The target is the PB1 domain of Arabidopsis thaliana protein NLP1.

Target sequence: AIKVKATFGEARIRFTLLPSWGFAELKQEIARRFNIDDISWFDLKYLDDDKEWVLLTCEADLVECIDIYRLTQTHTIKISLNEA

Starting binder sequence: DRRRERRRALRRFQINLTVFLRARARLIRLIRSGSSPGDIEGAYRAYQRRRARYRRRLADYRAAVAADQ

Predicted starting complex, target first:
């Protein structure tokens, strides 16, 4: 199971990324948990293997994020939301 | 310790090589399957980013090998 920690300002949430989820499902869960009406106003980023925040904009970015999580045996995928 | 730094640089290089090769394979697969232009563009940007990082980690590893000799 893939664990996610998402941060939006002072707020933090944790949830499991389900195997059937793509990028759209990930955005929907984040929007639901943070009570965001229109998530398109925010940039989503994940923390990569070089400790850099990388924009998460499409399915390819999510696949890369998951690959890095598995290859580095990271405990939790870290995602941040910031105004665009 | 130079030997420790060389081993760390090797691990980082190996990870980045693997991620780069997967990004390249994904891009090629999308192009061959006739995927949407948006999907291909996204995969191309990821491929380019990972090529640059792979090259940097390779250079780091080569420098660490030289420093350890």
């Amino acid at each position: 199971a893939i664990k996610v920690k998402a941060t939006f300002g002072e707020a933090r949430i944790r949830f499991t990324l389900l195997p059937s989820w793509g990028f759209a499902e990930l955005k929907q869960e984040i929007a639901r948990r943070f009570n965001i009406d229109d998530i398109s106003w925010f940039d989503l980023k994940y923390l990569d293997d070089d400790k850099e925040w990388v924009l998460l904009t499409c399915e390819a970015d999510l696949v890369e994020c998951i690959d890095i999580y598995r290859l580095t045996q990271t405990h939790t995928i870290k995602i941040s939301l910031n105004e665009a | 310790d130079r030997r420790r730094e060389r081993r760390r640089a090797l691990r980082r290089f190996q990870i980045n090589l693997t991620v780069f090769l997967r990004a390249r394979a994904r891009l090629i697969r999308l192009i061959r399957s006739g995927s949407s232009p948006g999907d291909i563009e996204g995969a191309y940007r990821a491929y380019q980013r990972r090529r640059a990082r792979y090259r940097r980690r390779l250079a780091d590893y080569r420098a660490a090998v030289a420093a350890d000799q």

All structures and outcomes here come from a prediction model, and real binding may differ.

## Step 1: Three arginines

In the starting binder, Arg22 forms a salt bridge with target Asp67. Binder Arg49 pairs with target Asp61 and Glu64 and rests against Val54, while binder Arg53 pairs with target Asp48 and Glu52. What does p.Arg22Lys + p.Arg49Asn + p.Arg53Tyr do?

Result: Predicted affinity falls sharply, and the binder can no longer be placed reliably on the target. Removing two positive charges that face acidic residues is a likely cause, though the substitutions cannot be judged separately. The starting binder remains the working design.

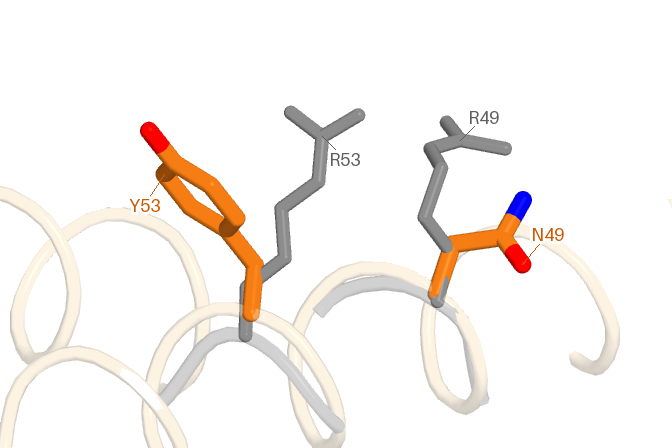
Binder p.Arg53Tyr and p.Arg49Asn, with the old binder laid onto the new pose, old side chains gray, new ones orange and no target residue (blue in close-ups) near enough to draw. In every panel, a dashed line is a polar contact in that particular model; the text counts only contacts that most of the models share.

## Step 2: Position 46

Ala46, in the binder's second helix, only grazes target Asp61 and Glu64. How does the larger, branched side chain of p.Ala46Val fare?

Result: It brings a large predicted gain and enters the working design. Val46 sits against target Ala60, Asp61 and Glu64. Its two extra methyl groups probably fill a gap beside the target's helix that alanine leaves open.

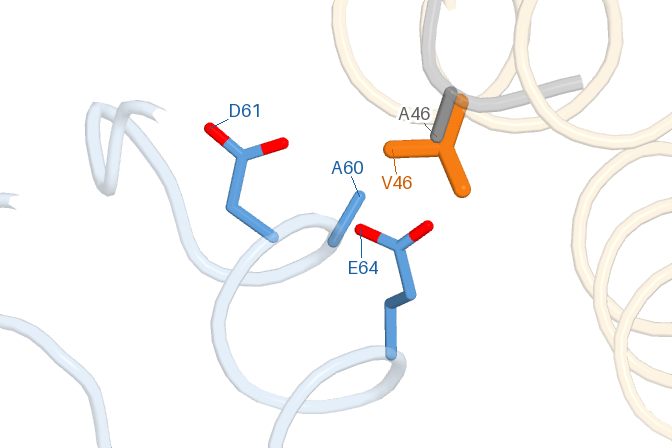
Binder p.Ala46Val with target Ala60, Asp61 and Glu64.

## Step 3: Position 26

Arg26, in the binder's first helix, now lies against target Ala60 and Val63. What happens when p.Arg26Tyr puts an aromatic ring there?

Result: Predicted binding is essentially unchanged, and Arg26 stays. Tyrosine touches the same two residues, suggesting that a ring covers this nonpolar patch about as well as arginine's hydrocarbon stem.

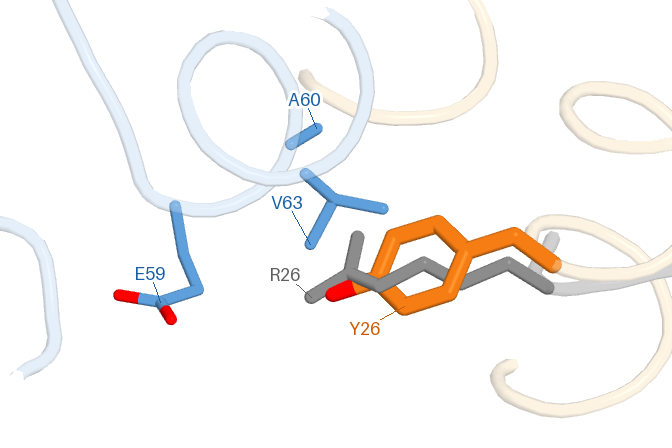
Binder p.Arg26Tyr with target Glu59, Ala60 and Val63.

## Step 4: Position 42

Gly42, in the binder's second helix, makes only faint contact with target Cys58 and Ala60. What follows from giving it a side chain with p.Gly42His?

Result: The predicted loss is large, with no dependable bound arrangement. Histidine's ring may be too bulky where the two proteins approach closely. The working design keeps glycine.

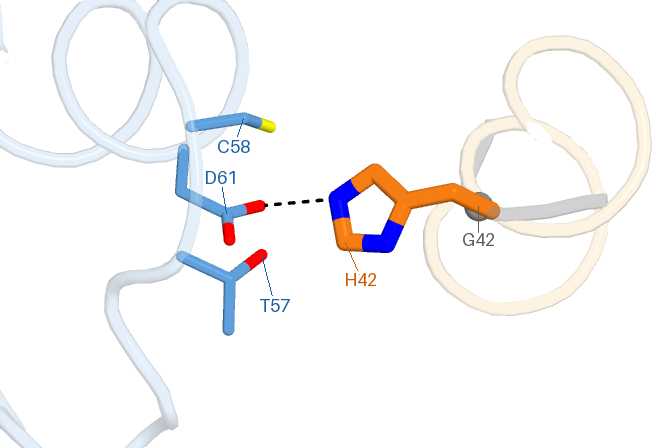
Binder p.Gly42His with target Thr57, Cys58 and Asp61, the old binder laid onto the new pose.

## Step 5: Three rings

Binder Arg26 touches target Ala60 and Val63, and binder Val46 meets target Ala60, Asp61 and Glu64. Binder Arg50 lies along that same glutamate and forms a salt bridge with it. What is the effect of p.Arg26Phe + p.Val46His + p.Arg50Tyr?

Result: Predicted binding is greatly reduced, and the set is dropped. The binder's position becomes too uncertain to read contacts from. Crowding at position 46 and the missing charge at position 50 are both plausible causes.

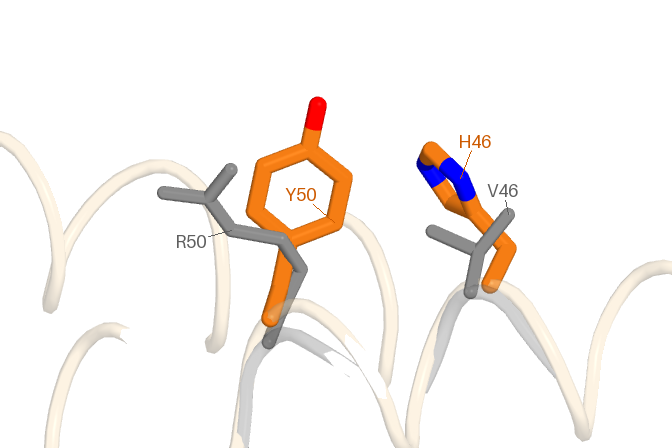
Binder p.Arg50Tyr and p.Val46His, with the old binder superimposed on the new pose.

## Step 6: Position 47

Tyr47, in the binder's second helix, has no consistent contact with the target. What does the smaller, polar side chain of p.Tyr47Gln do?

Result: Predicted affinity rises slightly, so Gln47 is carried forward. Glutamine makes no lasting contact either, so the interface does not explain the difference.

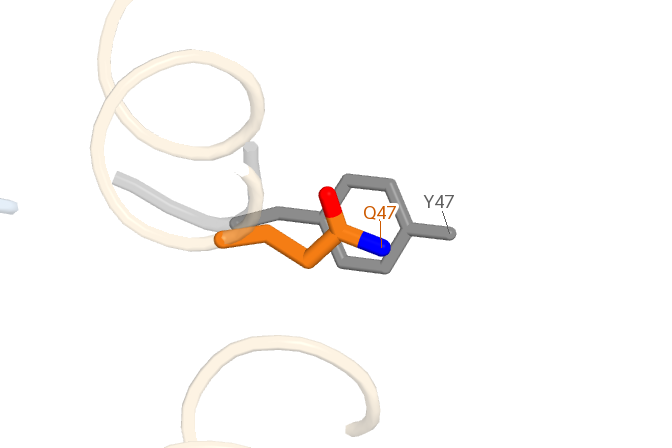
Binder p.Tyr47Gln, with no target residue close enough to draw.

## Step 7: Positions 15, 19 and 57

On the binder's first helix, Ile15 touches target Thr72 and Val19 touches target Ile68. On its second, Arg57 pairs with target Asp50. How does p.Ile15Leu + p.Val19Leu + p.Arg57Lys compare?

Result: A slight predicted gain takes all three into the working design. Leu15 and Lys57 keep the same partners, while Leu19 reaches target Asp67 and Leu71 as well as Ile68. That wider coverage may help, but its effect is not isolated.

Elsewhere, binder Arg26 gains salt bridges to target Glu64 and Asp67, and binder Arg53 gains one to target Asp49. Binder Asn16 loses its hydrogen bond to that aspartate, and binder Thr18 and Arg22 lose touch with target Leu71.

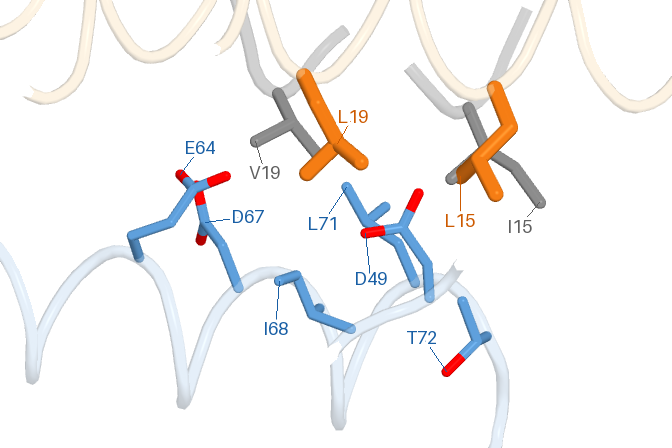
Binder p.Val19Leu and p.Ile15Leu with target Asp49, Glu64, Asp67, Ile68, Leu71 and Thr72.

## Step 8: Positions 19, 26 and 50

Binder Leu19 covers target Asp67, Ile68 and Leu71. Binder Arg26 touches target Val63 and pairs with Glu64 and Asp67, while binder Arg50 bridges target Asp49 and Glu64. What comes of p.Leu19Asn + p.Arg26Trp + p.Arg50Asn?

Result: Predicted affinity falls steeply, and no trustworthy complex emerges. Making a hydrophobic contact polar while removing two charges probably costs both packing and electrostatic attraction. None of the three is kept.

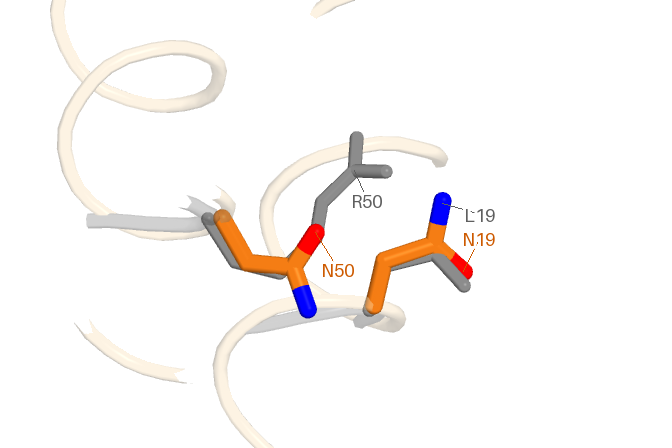
Binder p.Leu19Asn and p.Arg50Asn, with the old binder overlaid on the new pose.

## Step 9: Position 15

Binder Leu15 rests against target Thr72. What happens when p.Leu15Lys places a positive charge there?

Result: There is a large predicted loss, so leucine stays. Lys15 leaves target Thr72 to form a salt bridge with target Asp49. Binder Arg26 loses its bridge to target Glu64, although binder Arg22 now touches target Leu71 and binder Arg45 hydrogen-bonds to target Thr57. The new ion pair apparently cannot make up for leucine's nonpolar contact, even on an acidic surface.

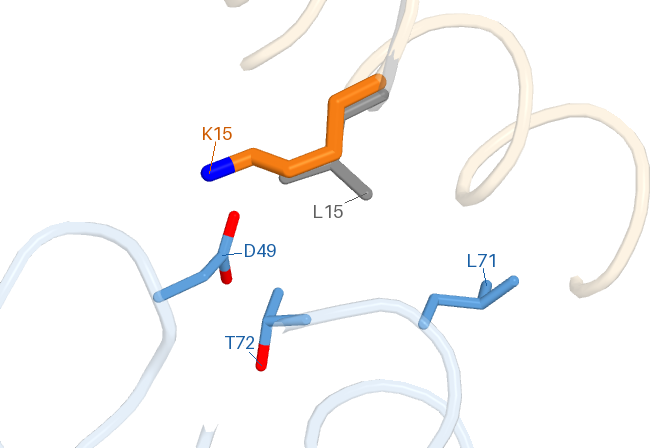
Binder p.Leu15Lys with target Asp49, Leu71 and Thr72.

## Step 10: Phenylalanine at 26

Binder Arg26 combines contact with target Val63 and salt bridges to target Glu64 and Asp67. How does p.Arg26Phe fare alone?

Result: Predicted affinity holds about level, and arginine is retained. Phe26 covers target Ala60 and Val63, perhaps offsetting the lost bridges. Among other shifts, binder Arg45 picks up target Thr57 and Asp61. This tolerance suggests that the loss in step 5 owes more to the other two substitutions.

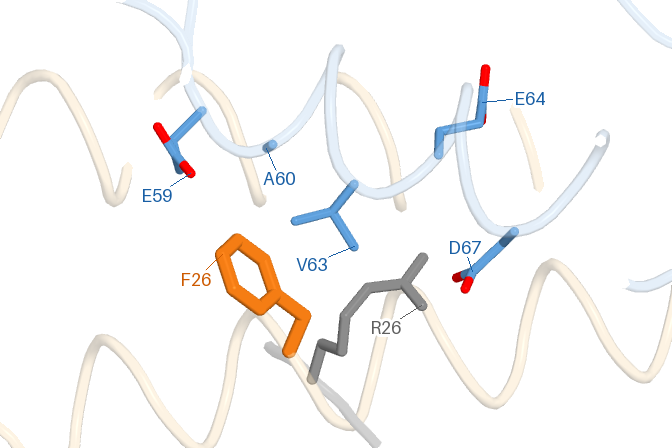
Binder p.Arg26Phe with target Glu59, Ala60, Val63, Glu64 and Asp67.

## Step 11: Positions 26, 50 and 66

Binder Arg26 still engages target Val63, Glu64 and Asp67, and binder Arg50 pairs with target Asp49 and Glu64. Ala66, near the binder's end, has no stable target partner. What does p.Arg26Tyr + p.Arg50Leu + p.Ala66Ile do?

Result: Predicted binding is reduced, and the working design stands. Tyr26 meets target Ala60 and Val63, Leu50 touches target Glu64 without any salt bridge, and Ile66 finds no partner. Binder Val46 also loses target Glu64, and binder Arg53 loses target Glu52. Since tyrosine alone makes little difference in step 3, the missing Arg50 charge is the leading suspect.

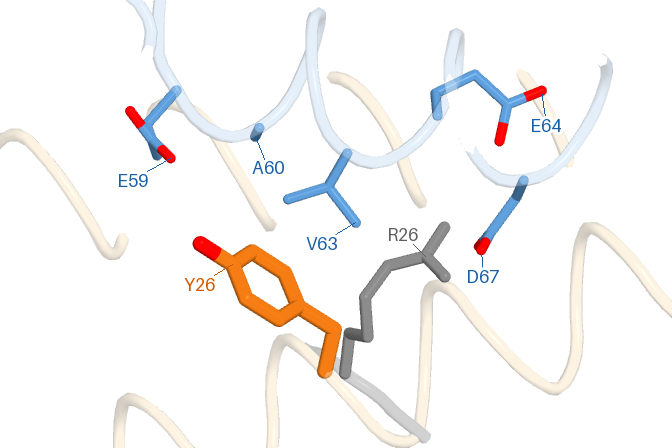
Binder p.Arg26Tyr with target Glu59, Ala60, Val63, Glu64 and Asp67.

## Step 12: Position 47 again

Binder Gln47 makes no persistent contact with the target. What is the effect of p.Gln47Tyr, which reverses step 6?

Result: Predicted binding is slightly improved, and Tyr47 rejoins the working design, still without a target partner. Small gains in both directions may reflect the substitutions of step 7 or simply variation between predictions.

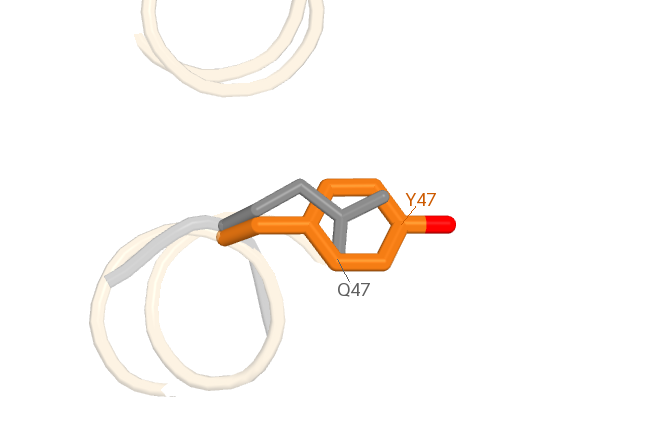
Binder p.Gln47Tyr, with no target residue within drawing range.

## Step 13: Tyrosine at 26

Unlike in step 3, binder Arg26 now bridges target Glu64 and Asp67 besides touching Val63. How does p.Arg26Tyr fare in this setting?

Result: There is no appreciable predicted gain or loss, so Arg26 remains. Tyrosine again settles against target Ala60 and Val63, and nonpolar contact seems to compensate for the charge pairing.

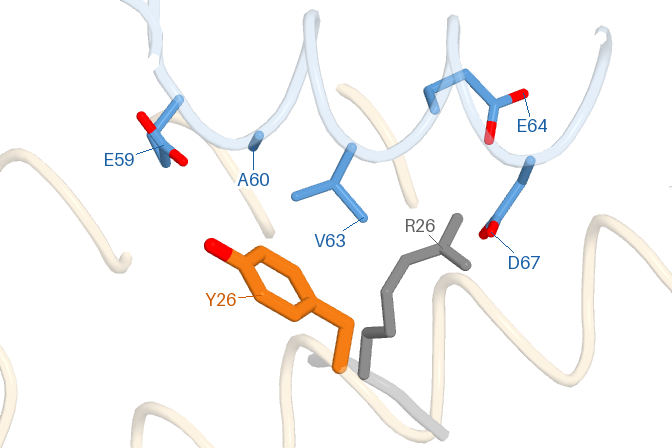
Binder p.Arg26Tyr beside target Glu59, Ala60, Val63, Glu64 and Asp67.

## Step 14: Aspartate at 42

Binder Gly42 just brushes target Cys58 and Ala60. What happens when p.Gly42Asp adds a short, acidic side chain?

Result: Predicted affinity hardly moves, and glycine is kept. Asp42 fits against target Cys58, while binder Arg45 gains a salt bridge to target Asp61. The position can therefore hold a side chain, and histidine's difficulty in step 4 probably lies in its size or shape.

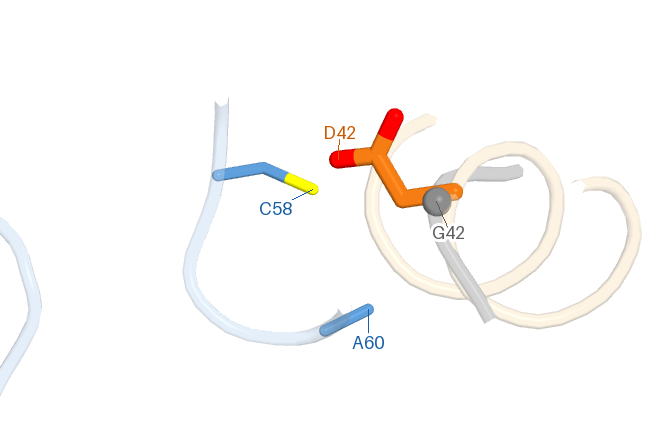
Binder p.Gly42Asp with target Cys58 and Ala60.

## Step 15: Position 49

Binder Arg49 leans on target Val54 and pairs with target Asp61. What does the long but uncharged side chain of p.Arg49Met do?

Result: Predicted affinity falls, and arginine stays. Met49 loses both contacts and only skims target Glu64. Arginine's charge probably anchors the side chain where its stem can also meet the valine.

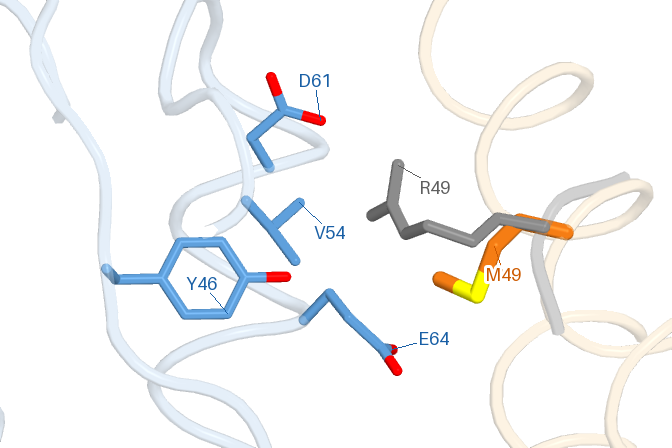
Binder p.Arg49Met with target Tyr46, Val54, Asp61 and Glu64.

## What the predictions favor

The best design overall carries p.Ile15Leu + p.Val19Leu + p.Ala46Val + p.Arg57Lys. It shows a large predicted gain over the start, with a confidently modelled interface.

Final binder sequence: DRRRERRRALRRFQLNLTLFLRARARLIRLIRSGSSPGDIEGAYRVYQRRRARYRRKLADYRAAVAADQ

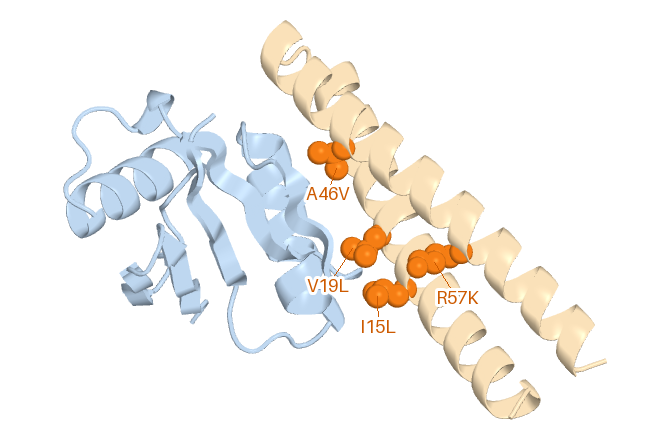
The final complex, with the target pale blue, the binder pale orange and side chains that differ from the start as orange spheres.

The predictions favor positive side chains facing the target's two acidic patches. Binder Arg22, Arg49 and Arg50 meet Asp67, Asp61 and Glu64, respectively, on the target's helix. Binder Arg50, Arg53, Arg56 and Lys57 together engage target Asp48, Asp49, Asp50 and Glu52. The evidence is most direct for Arg49, the only one of these replaced alone.

They also favor aliphatic side chains along that target helix. Binder Val46, against target Ala60 and Glu64, gives the clearest predicted gain, while binder Leu15 and Leu19 cover target Ile68, Leu71 and Thr72. Binder position 26 accepts arginine, tyrosine or phenylalanine, position 42 accepts glycine or aspartate, and position 47 shows no consistent preference.

The predictions argue against histidine at binder position 42, lysine at 15, methionine at 49, and combinations that strip several arginines from the interface.